Q: The target is 2-amino-4-hydroxy-6-hydroxymethyldihydropteridine pyrophosphokinase from Desulfonatronospira: MKYSDCSEFMQDIFISLGSNMGNPADNLERAAQLLTDLPGLSLVKKSSVYLTEPQGMKDQPWFANQVMWMRCGDSWQPLDLLAALKELEKNMGRIPGPRNGPRVIDLDILLFAGMEINEEGLILPHHGLGSRAFVLIPLLEIFPELVLPDGQVAARLLQGLEFRLEGHKIFQT

The starting binder is a nanobody: EVQLVESGGGLVQAGESLRLSCAASGSIFNFDQMGWYRQPPGKQREGVAAILSSGLKLYAESVKGRFAISKANAKNTVYLQMNSLRPEDTAVYYCKVYRKGQSYWGQGTQVTVSS

Predicted complex (target, then binder):
């Protein structure tokens, strides 16, 4: 049986988790557990948690960021995952506030198999993936040889960004 | 504050069906997630089926096409219809609801499928 005959029925999913309210590490762990508990999704790997210097509002706490690599069967659609993520965010206490202000939890789909989608409400790969160190660094920790659907090499995208990494702390310029 | 009572478990032969019920106490209609989880003998608890507040239904791959989750909001009840049961479906089945950041679990009901 050829390698390609079965691989398209398991879909790799990458999710970005971010928090800077309350206890961010607890928020990430709770969100990760809720995601892992969803029937039909299985956890492959989680990145380390990174602390990221906030952009814009300087009095804002540092963000805790993490990426999860998950898998699902071929009957899952990206909109189903988006709906599930939006419900989790709402239930964990996502509160309207200033742009780039404190959040309880942010959950974003980074990648869904090799799909390219550009629709209102859903853009895949995530539009910020190639321009955000707090996304690329944890993503490349768990998938170092990632190539995006358009052929761009994720490691090369990271090399083009300005940041400083000290352990798991990301400083942005 | 939320109490869950499972029912409908039992001993059946392979190929038969069972319907599990989980009644939630009080007048709570807006669970964020309602679902069924199971713990097979000597194994970790695993998700079986869930229904989200949007109406989206999720299933483990091992039960897709055989099991169906539904809910009756007027009765604060979630159901799991289990068809074409197999010995590997033997487990304690737990009802779970998630509401406002809190998970609530039932005490579990035993399902045993003999060959």
């Amino acid at each position: 049986m050829k390698y390609s005959d079965c691989s398209e029925f398991m879909q790799d999913i990458f999710i970005s988790l971010g928090s800077n309210m309350g206890n961010p590490a607890d928020n990430l762990e709770r969100a990760a557990q809720l995601l892992t508990d969803l029937p039909g999704l299985s956890l492959v790997k989680k990145s380390s948690v990174y602390l990221t210097e906030p952009q814009g509002m300087k009095d804002q706490p540092w963000f805790a960021n993490q990426v999860m690599w998950m898998r699902c069967g071929d009957s899952w659609q990206p909109l189903d995952l988006l709906a599930a993520l939006k419900e989790l965010e709402k239930n964990m206490g996502r509160i309207p506030g200033p742009r780039n202000g404190p959040r309880v939890i942010d959950l974003d789909i980074l990648l869904f198999a090799g799909m390219e989608i550009n629709e209102e409400g859903l853009i895949l790969p995530h539009h910020g993936l190639g321009s955000r160190a707090f996304v690329l660094i944890p993503l490349l920790e768990i998938f170092p040889e990632l190539v995006l659907p358009d052929g761009q090499v994720a490691a090369r995208l990271l090399q083009g960004l300005e940041f400083r990494l000290e352990g798991h702390k990301i400083f942005q310029t | 504050e939320v109490q869950l009572v499972e029912s409908g478990g039992g001993l059946v032969q392979a190929g038969e069906s069972l319907r599990l019920s989980c009644a939630a106490s009080g007048s709570i209609f807006n669970f964020d997630q309602m679902g069924w989880y199971r713990q097979p003998p000597g194994k970790q608890r695993e998700g079986v089926a869930a229904i989200l507040s949007s109406g989206l239904k999720l299933y483990a791959e091992s039960v897709k096409g055989r099991f169906a989750i539904s809910k009756a909001n007027a009765k604060n009840t979630v159901y799991l219809q289990m068809n074409s049961l197999r010995p590997e479906d033997t487990a304690v089945y737990y009802c779970k609801v998630y509401r406002k950041g809190q998970s609530y679990w039932g005490q579990g009901t035993q399902v045993t499928v003999s060959s």

Numbering each chain sequentially, without an antibody scheme, how does the binder sit?

A: It lies across target helices and their neighbouring loops. Its CDR2 loop hydrogen-bonds to target Glu87 and covers a largely nonpolar patch of Leu38, Pro39, Trp76 and Ala84. CDR1 touches target Asn91, while framework Tyr37 and CDR3 Lys96 hold target Asp37. All structures and outcomes here are a model's predictions, plausible but untested by experiment.

Q: The first round changes Ser53 to Asn, Leu56 to Tyr and Tyr59 to Met in CDR2, and Gly101 to Ser in CDR3. Ser53 hydrogen-bonds to target Glu87, Leu56 rests on target Asp80, and the other two only graze the surface. What happens?

A: Predicted affinity decreases sharply. No reliable binding arrangement emerges, so there are no contacts to show which mutation is responsible.

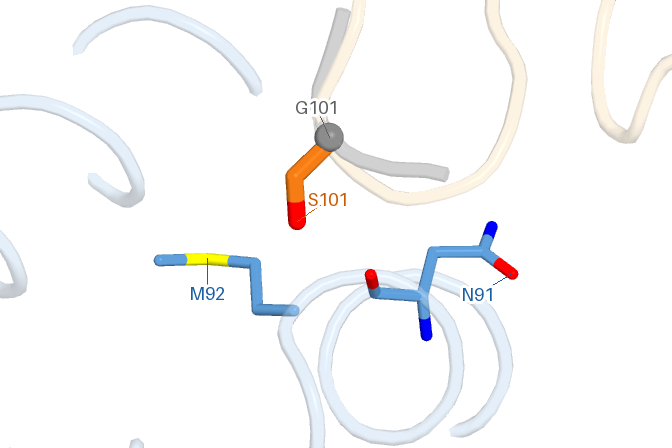
Gly101 to Ser, overlaid on the earlier pose near target Asn91 and Met92, with the old residue gray, the new one orange and the target's residues blue. Throughout, dashed lines are the polar contacts of just the one model drawn; some don't hold up in repeat predictions, and the text doesn't count them.

Q: What about Tyr98 to Gln and Gly101 to Tyr in CDR3? Tyr98 lies against target Leu34, and Gly101 brushes target Arg30 and Asn91.

A: Predicted affinity is about the same, so the starting design remains the current lead. Tyr101 meets target Arg30 and Met92 and hydrogen-bonds to the latter's backbone, but Gln98 nearly loses target Leu34. The gain and loss may cancel.

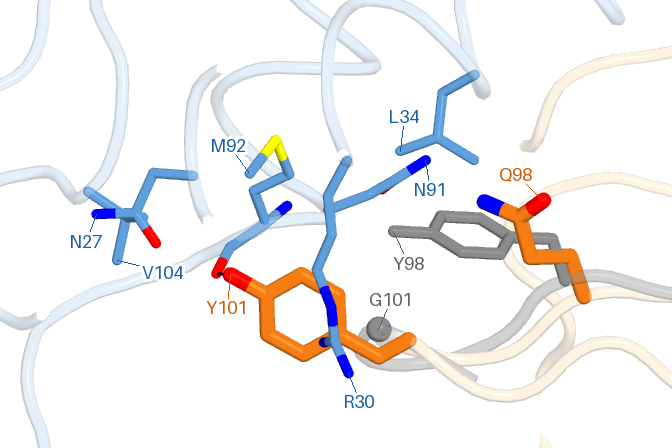
Gly101 to Tyr and Tyr98 to Gln, with target Arg30, Leu34, Asn91 and Met92.

Q: Next come Asp32 to Tyr, Leu52 to Tyr, Lys96 to His and Tyr98 to Asp, spanning all three loops. In order, the old residues contact the target at Asn91, at Ala84 and Glu87, at Asp37, and at Leu34.

A: This set is expected to hurt badly, and the binder cannot be placed with confidence. Replacing Lys96 probably costs its salt bridge to target Asp37, and Tyr52 may crowd the helix, but neither effect is isolated.

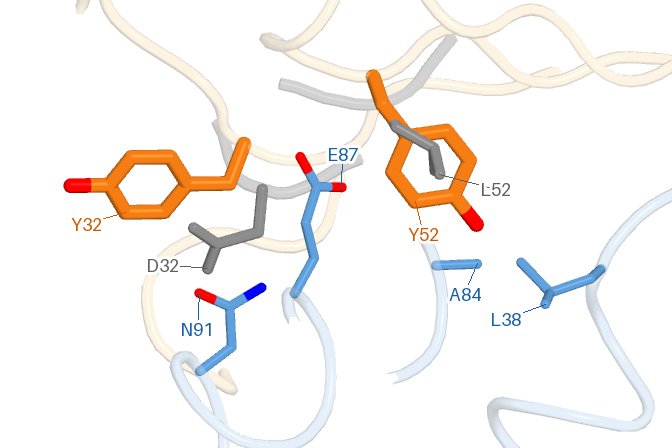
Leu52 to Tyr and Asp32 to Tyr, overlaid on the earlier pose beside target Leu38, Ala84, Glu87 and Asn91.

Q: And Leu58 to Phe alone? This CDR2 leucine sits against target Leu38, Pro39 and Trp76.

A: Predicted affinity increases, making this the current lead. Phe58 contacts target Leu38, Trp76 and Ala84, and the larger ring probably fills that hydrophobic patch better. Binder Gln33 and Leu56 also gain contact with target Leu34 and Ala83, respectively.

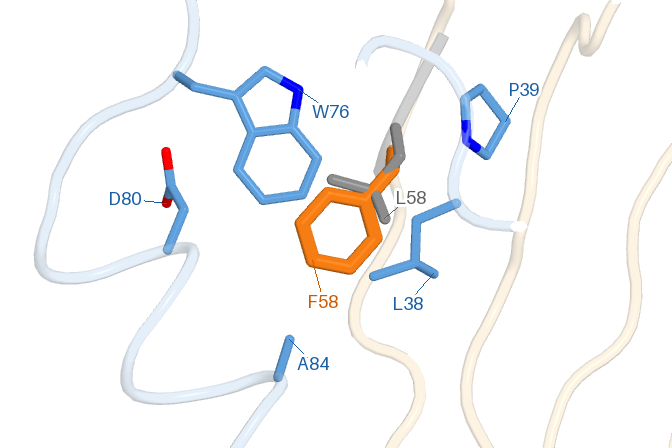
Leu58 to Phe among target Leu38, Pro39, Trp76 and Ala84.

Q: Suppose Phe58 to Gln, on that patch, comes with Asp32 to Gln, Gln33 to Arg and Ser54 to Gly. Those three touch target Asn91, Leu34 and Glu87, respectively.

A: Predicted affinity decreases. The binder adopts a different pose, with Arg33 forming a salt bridge to target Asp74 and Gln58 lying on target Phe9. These contacts apparently do not make up for leaving the original arrangement.

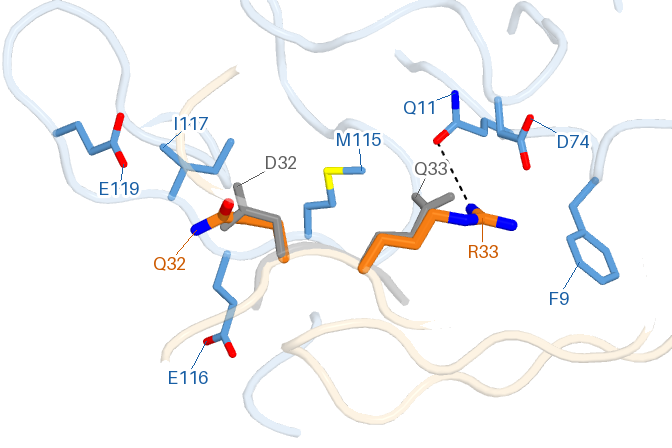
Gln33 to Arg and Asp32 to Gln near target Phe9, Asp74 and Met115, with the old binder overlaid on the new pose.

Q: What does Ser54 to Gly do by itself? The serine hydrogen-bonds to target Glu87 through both backbone and side chain.

A: It is expected to hurt. Gly54 keeps the backbone bond, but the hydroxyl is gone, and binder Ser53 loses its own backbone bond to Glu87. In this setting, the serine seems to steady the loop around the carboxylate.

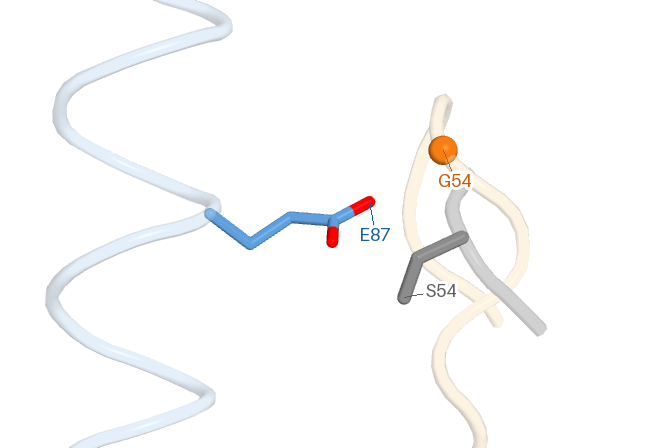
Ser54 to Gly beside target Glu87.

Q: Another round combines Asp32 to Ile, Gln33 to Pro, Ser53 to Gly and Ser54 to Gly. The first pair touches target Asn91 and Leu34, and the serines hold target Glu87.

A: There is a large decrease in predicted affinity, with no dependable pose. Proline may distort CDR1 just as CDR2 loses its hydroxyls, though that is conjecture.

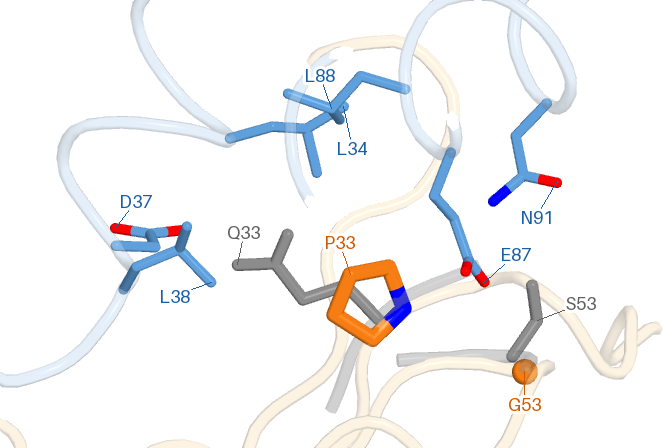
Gln33 to Pro and Ser53 to Gly, overlaid on the earlier pose near target Leu34, Asp37, Glu87 and Asn91.

Q: Within CDR2, how about Ser53 to Thr, Ser54 to Asp, Leu56 to Val and Phe58 to Glu? The serines bond to target Glu87, Leu56 touches target Ala83, and Phe58 covers the hydrophobic patch.

A: Together they are expected to hurt greatly, and the model finds no convincing placement. Added negative charges near target Glu87 and Asp80 could be repelled, and the aromatic ring is lost too.

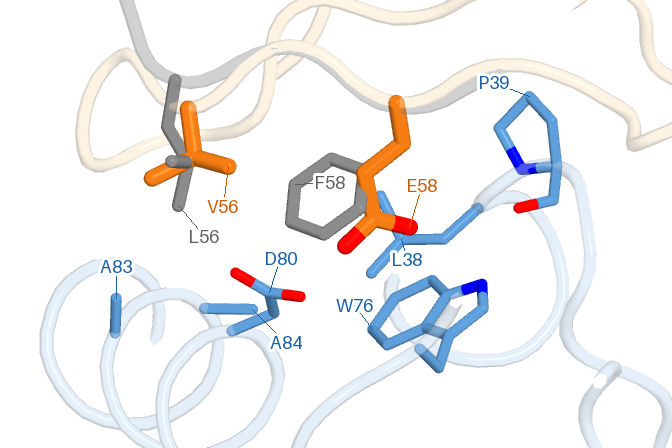
Phe58 to Glu and Leu56 to Val, overlaid on the earlier pose by target Trp76, Asp80, Ala83 and Ala84.

Q: Take Gln33 to Met, Ser54 to Gly, Lys57 to Thr and Phe58 to Lys. Gln33 touches target Leu34, Ser54 holds target Glu87, Lys57 has no lasting contact, and Phe58 is on the patch.

A: Predicted affinity decreases. Met33 reaches target Leu34, Asp37 and Leu38, while Thr57 stays clear. Lys58 keeps target Trp76 and forms a salt bridge with Asp80, but loses Leu38 and Ala84. Binder Ser53 also lets go of Glu87. The new charge pair probably cannot repay these losses.

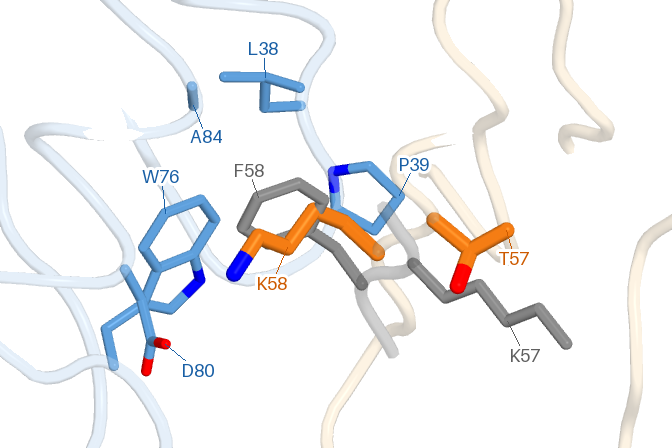
Phe58 to Lys and Lys57 to Thr, with target Leu38, Trp76, Asp80 and Ala84.

Q: What of Ala50 to Gly, Ser54 to Leu, Tyr59 to Glu and Gly101 to Ala? Ala50 rests on target Pro39 and Ser54 bonds to target Glu87, while the others skim target Pro39 and Arg30.

A: Predicted affinity decreases steeply, and the pose is uncertain. Leucine's side chain cannot hydrogen-bond to Glu87, and glycine removes the methyl group facing Pro39. Either could contribute.

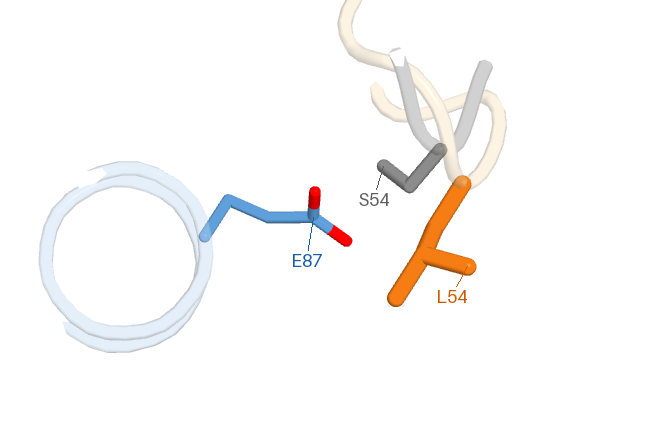
Ser54 to Leu beside target Glu87.

Q: Now consider Ser53 to Thr, Ser54 to Ile, Leu56 to Phe and Phe58 to Gln, at the contacts with target Glu87, Ala83 and the hydrophobic patch.

A: These are expected to hurt severely, leaving no trustworthy pose. Branched side chains may crowd Glu87, and glutamine likely suits the patch poorly, but their shares cannot be separated.

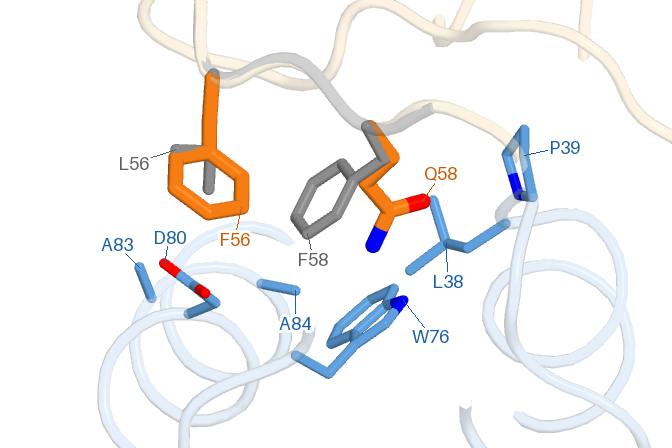
Phe58 to Gln and Leu56 to Phe, overlaid on the earlier pose near target Leu38, Trp76, Ala83 and Ala84.

Q: And Ser53 to Gly alone? Both its backbone and its hydroxyl bond to target Glu87.

A: Predicted affinity is essentially unchanged, and the current lead still carries only Leu58 to Phe. Gly53 keeps the backbone bond, which suggests that this hydroxyl is dispensable.

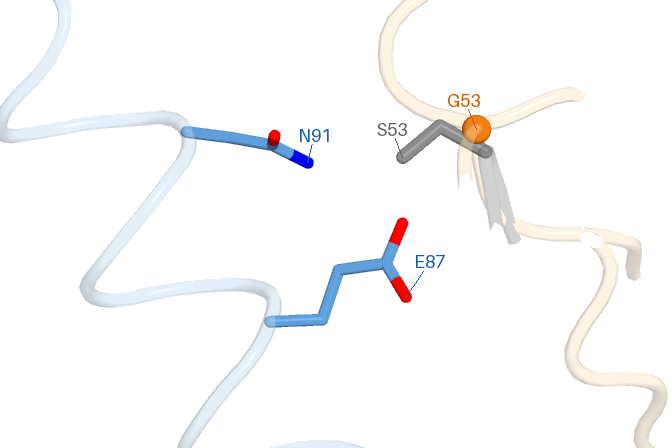
Ser53 to Gly near target Glu87 and Asn91.

Q: In CDR1, what follows from Asn30 to Gly and Gln33 to Met? Asn30 makes no consistent contact, and Gln33 lies on target Leu34.

A: The pair is expected to help, and both join the current lead. Met33 rests against target Asp37, while Gly30 stays off the target. Methionine's flexible, nonpolar chain may fit the helix better, or glycine may relax the loop. The contacts do not settle which.

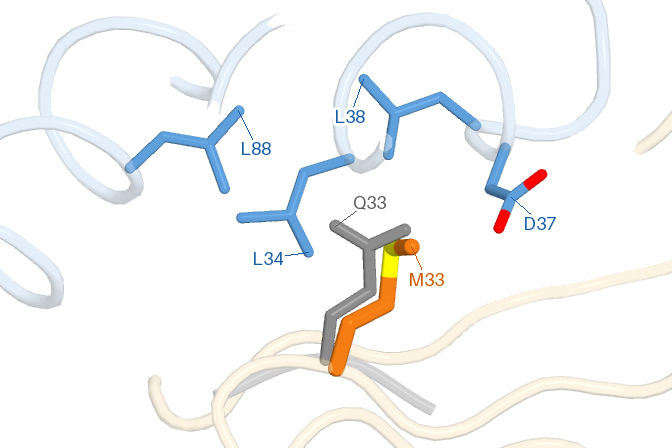
Gln33 to Met among target Leu34, Asp37, Leu38 and Leu88.

Q: Then come Asp32 to Tyr, Met34 to Leu, Ser53 to Gly and Ser54 to Gly. Asp32 touches target Asn91, Met34 has no regular target partner, and the serines bond to target Glu87.

A: Predicted affinity increases, and the current lead takes all four. Tyr32 spreads over target Arg30, Leu34, Asn91 and Met92, and its backbone bonds to Asn91. Binder Leu34 stays out of contact and Gly53 only grazes the target, but the Gly54 and Gly55 backbones hold Glu87. Binder Leu52 gains target Ala84 and Leu88, while framework contacts to target Gly73 and Ser75 drop away. Broader packing and a resettled CDR2 may explain why Gly54, unfavorable alone, is tolerated here, though no single mutation can take the credit.

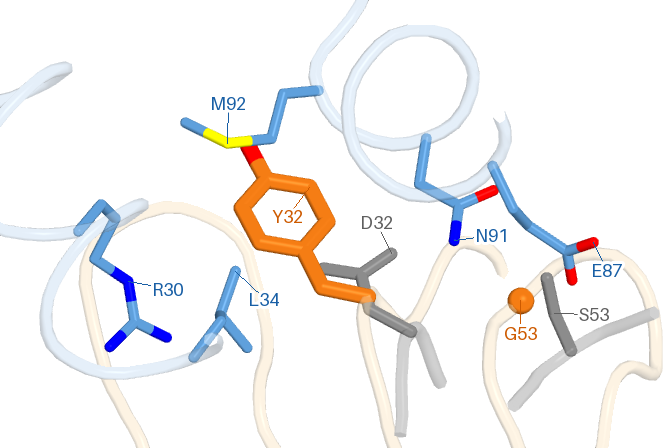
Asp32 to Tyr and Ser53 to Gly, with target Arg30, Leu34, Glu87, Asn91 and Met92.

Q: What about Leu52 to Asp and Gly55 to Leu? Leu52 lies against target Ala84, Glu87 and Leu88, and the Gly55 backbone bonds to Glu87.

A: Predicted affinity decreases greatly, with no credible pose, so neither is kept. Aspartate would put a charge against nonpolar residues and beside Glu87, while leucine may strain the turn.

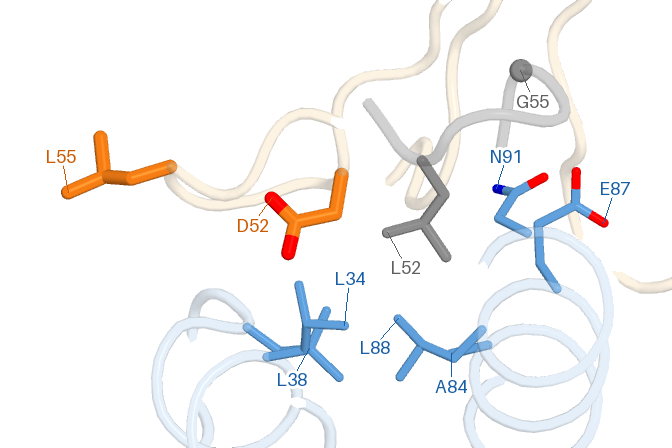
Leu52 to Asp and Gly55 to Leu near target Ala84, Glu87 and Leu88.

Q: Which design is best overall?

A: It combines Asn30 to Gly, Asp32 to Tyr, Gln33 to Met, Met34 to Leu, Ser53 to Gly, Ser54 to Gly and Leu58 to Phe. Its predicted affinity is far above the starting design's, and its interface is modelled confidently.

Its sequence is: EVQLVESGGGLVQAGESLRLSCAASGSIFGFYMLGWYRQPPGKQREGVAAILGGGLKFYAESVKGRFAISKANAKNTVYLQMNSLRPEDTAVYYCKVYRKGQSYWGQGTQVTVSS

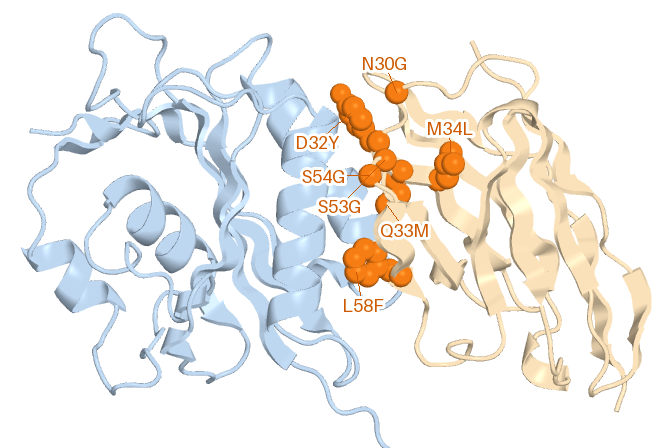
The whole final complex, with the target pale blue, the binder pale orange and side chains that differ from the start as orange spheres.

Q: So what does this target want from a binder?

A: The predictions favor hydrophobic packing flanked by polar anchors. The clearest case is aromatic Phe58 on target Trp76 and Ala84. With less direct support, they favor aliphatic Leu52 against target Ala84 and Leu88, flexible Met33 along target Leu34, Asp37 and Leu38, and a broad ring at binder position 32 reaching target Asn91 and Met92.

For the anchors, they favor CDR2 backbone groups at positions 54 to 56 around target Glu87, with small residues at 53 to 55. Target Asp37 is met by positively charged Lys96 and by hydrogen bonds from Tyr37 and Tyr98, while CDR3 also bonds to target Arg30.

They disfavor acidic residues in CDR2, bulky ones in its turn, and polar or charged replacements for Phe58, although those warnings all come from combined mutations. Removing the Ser54 hydroxyl without other changes is also expected to hurt.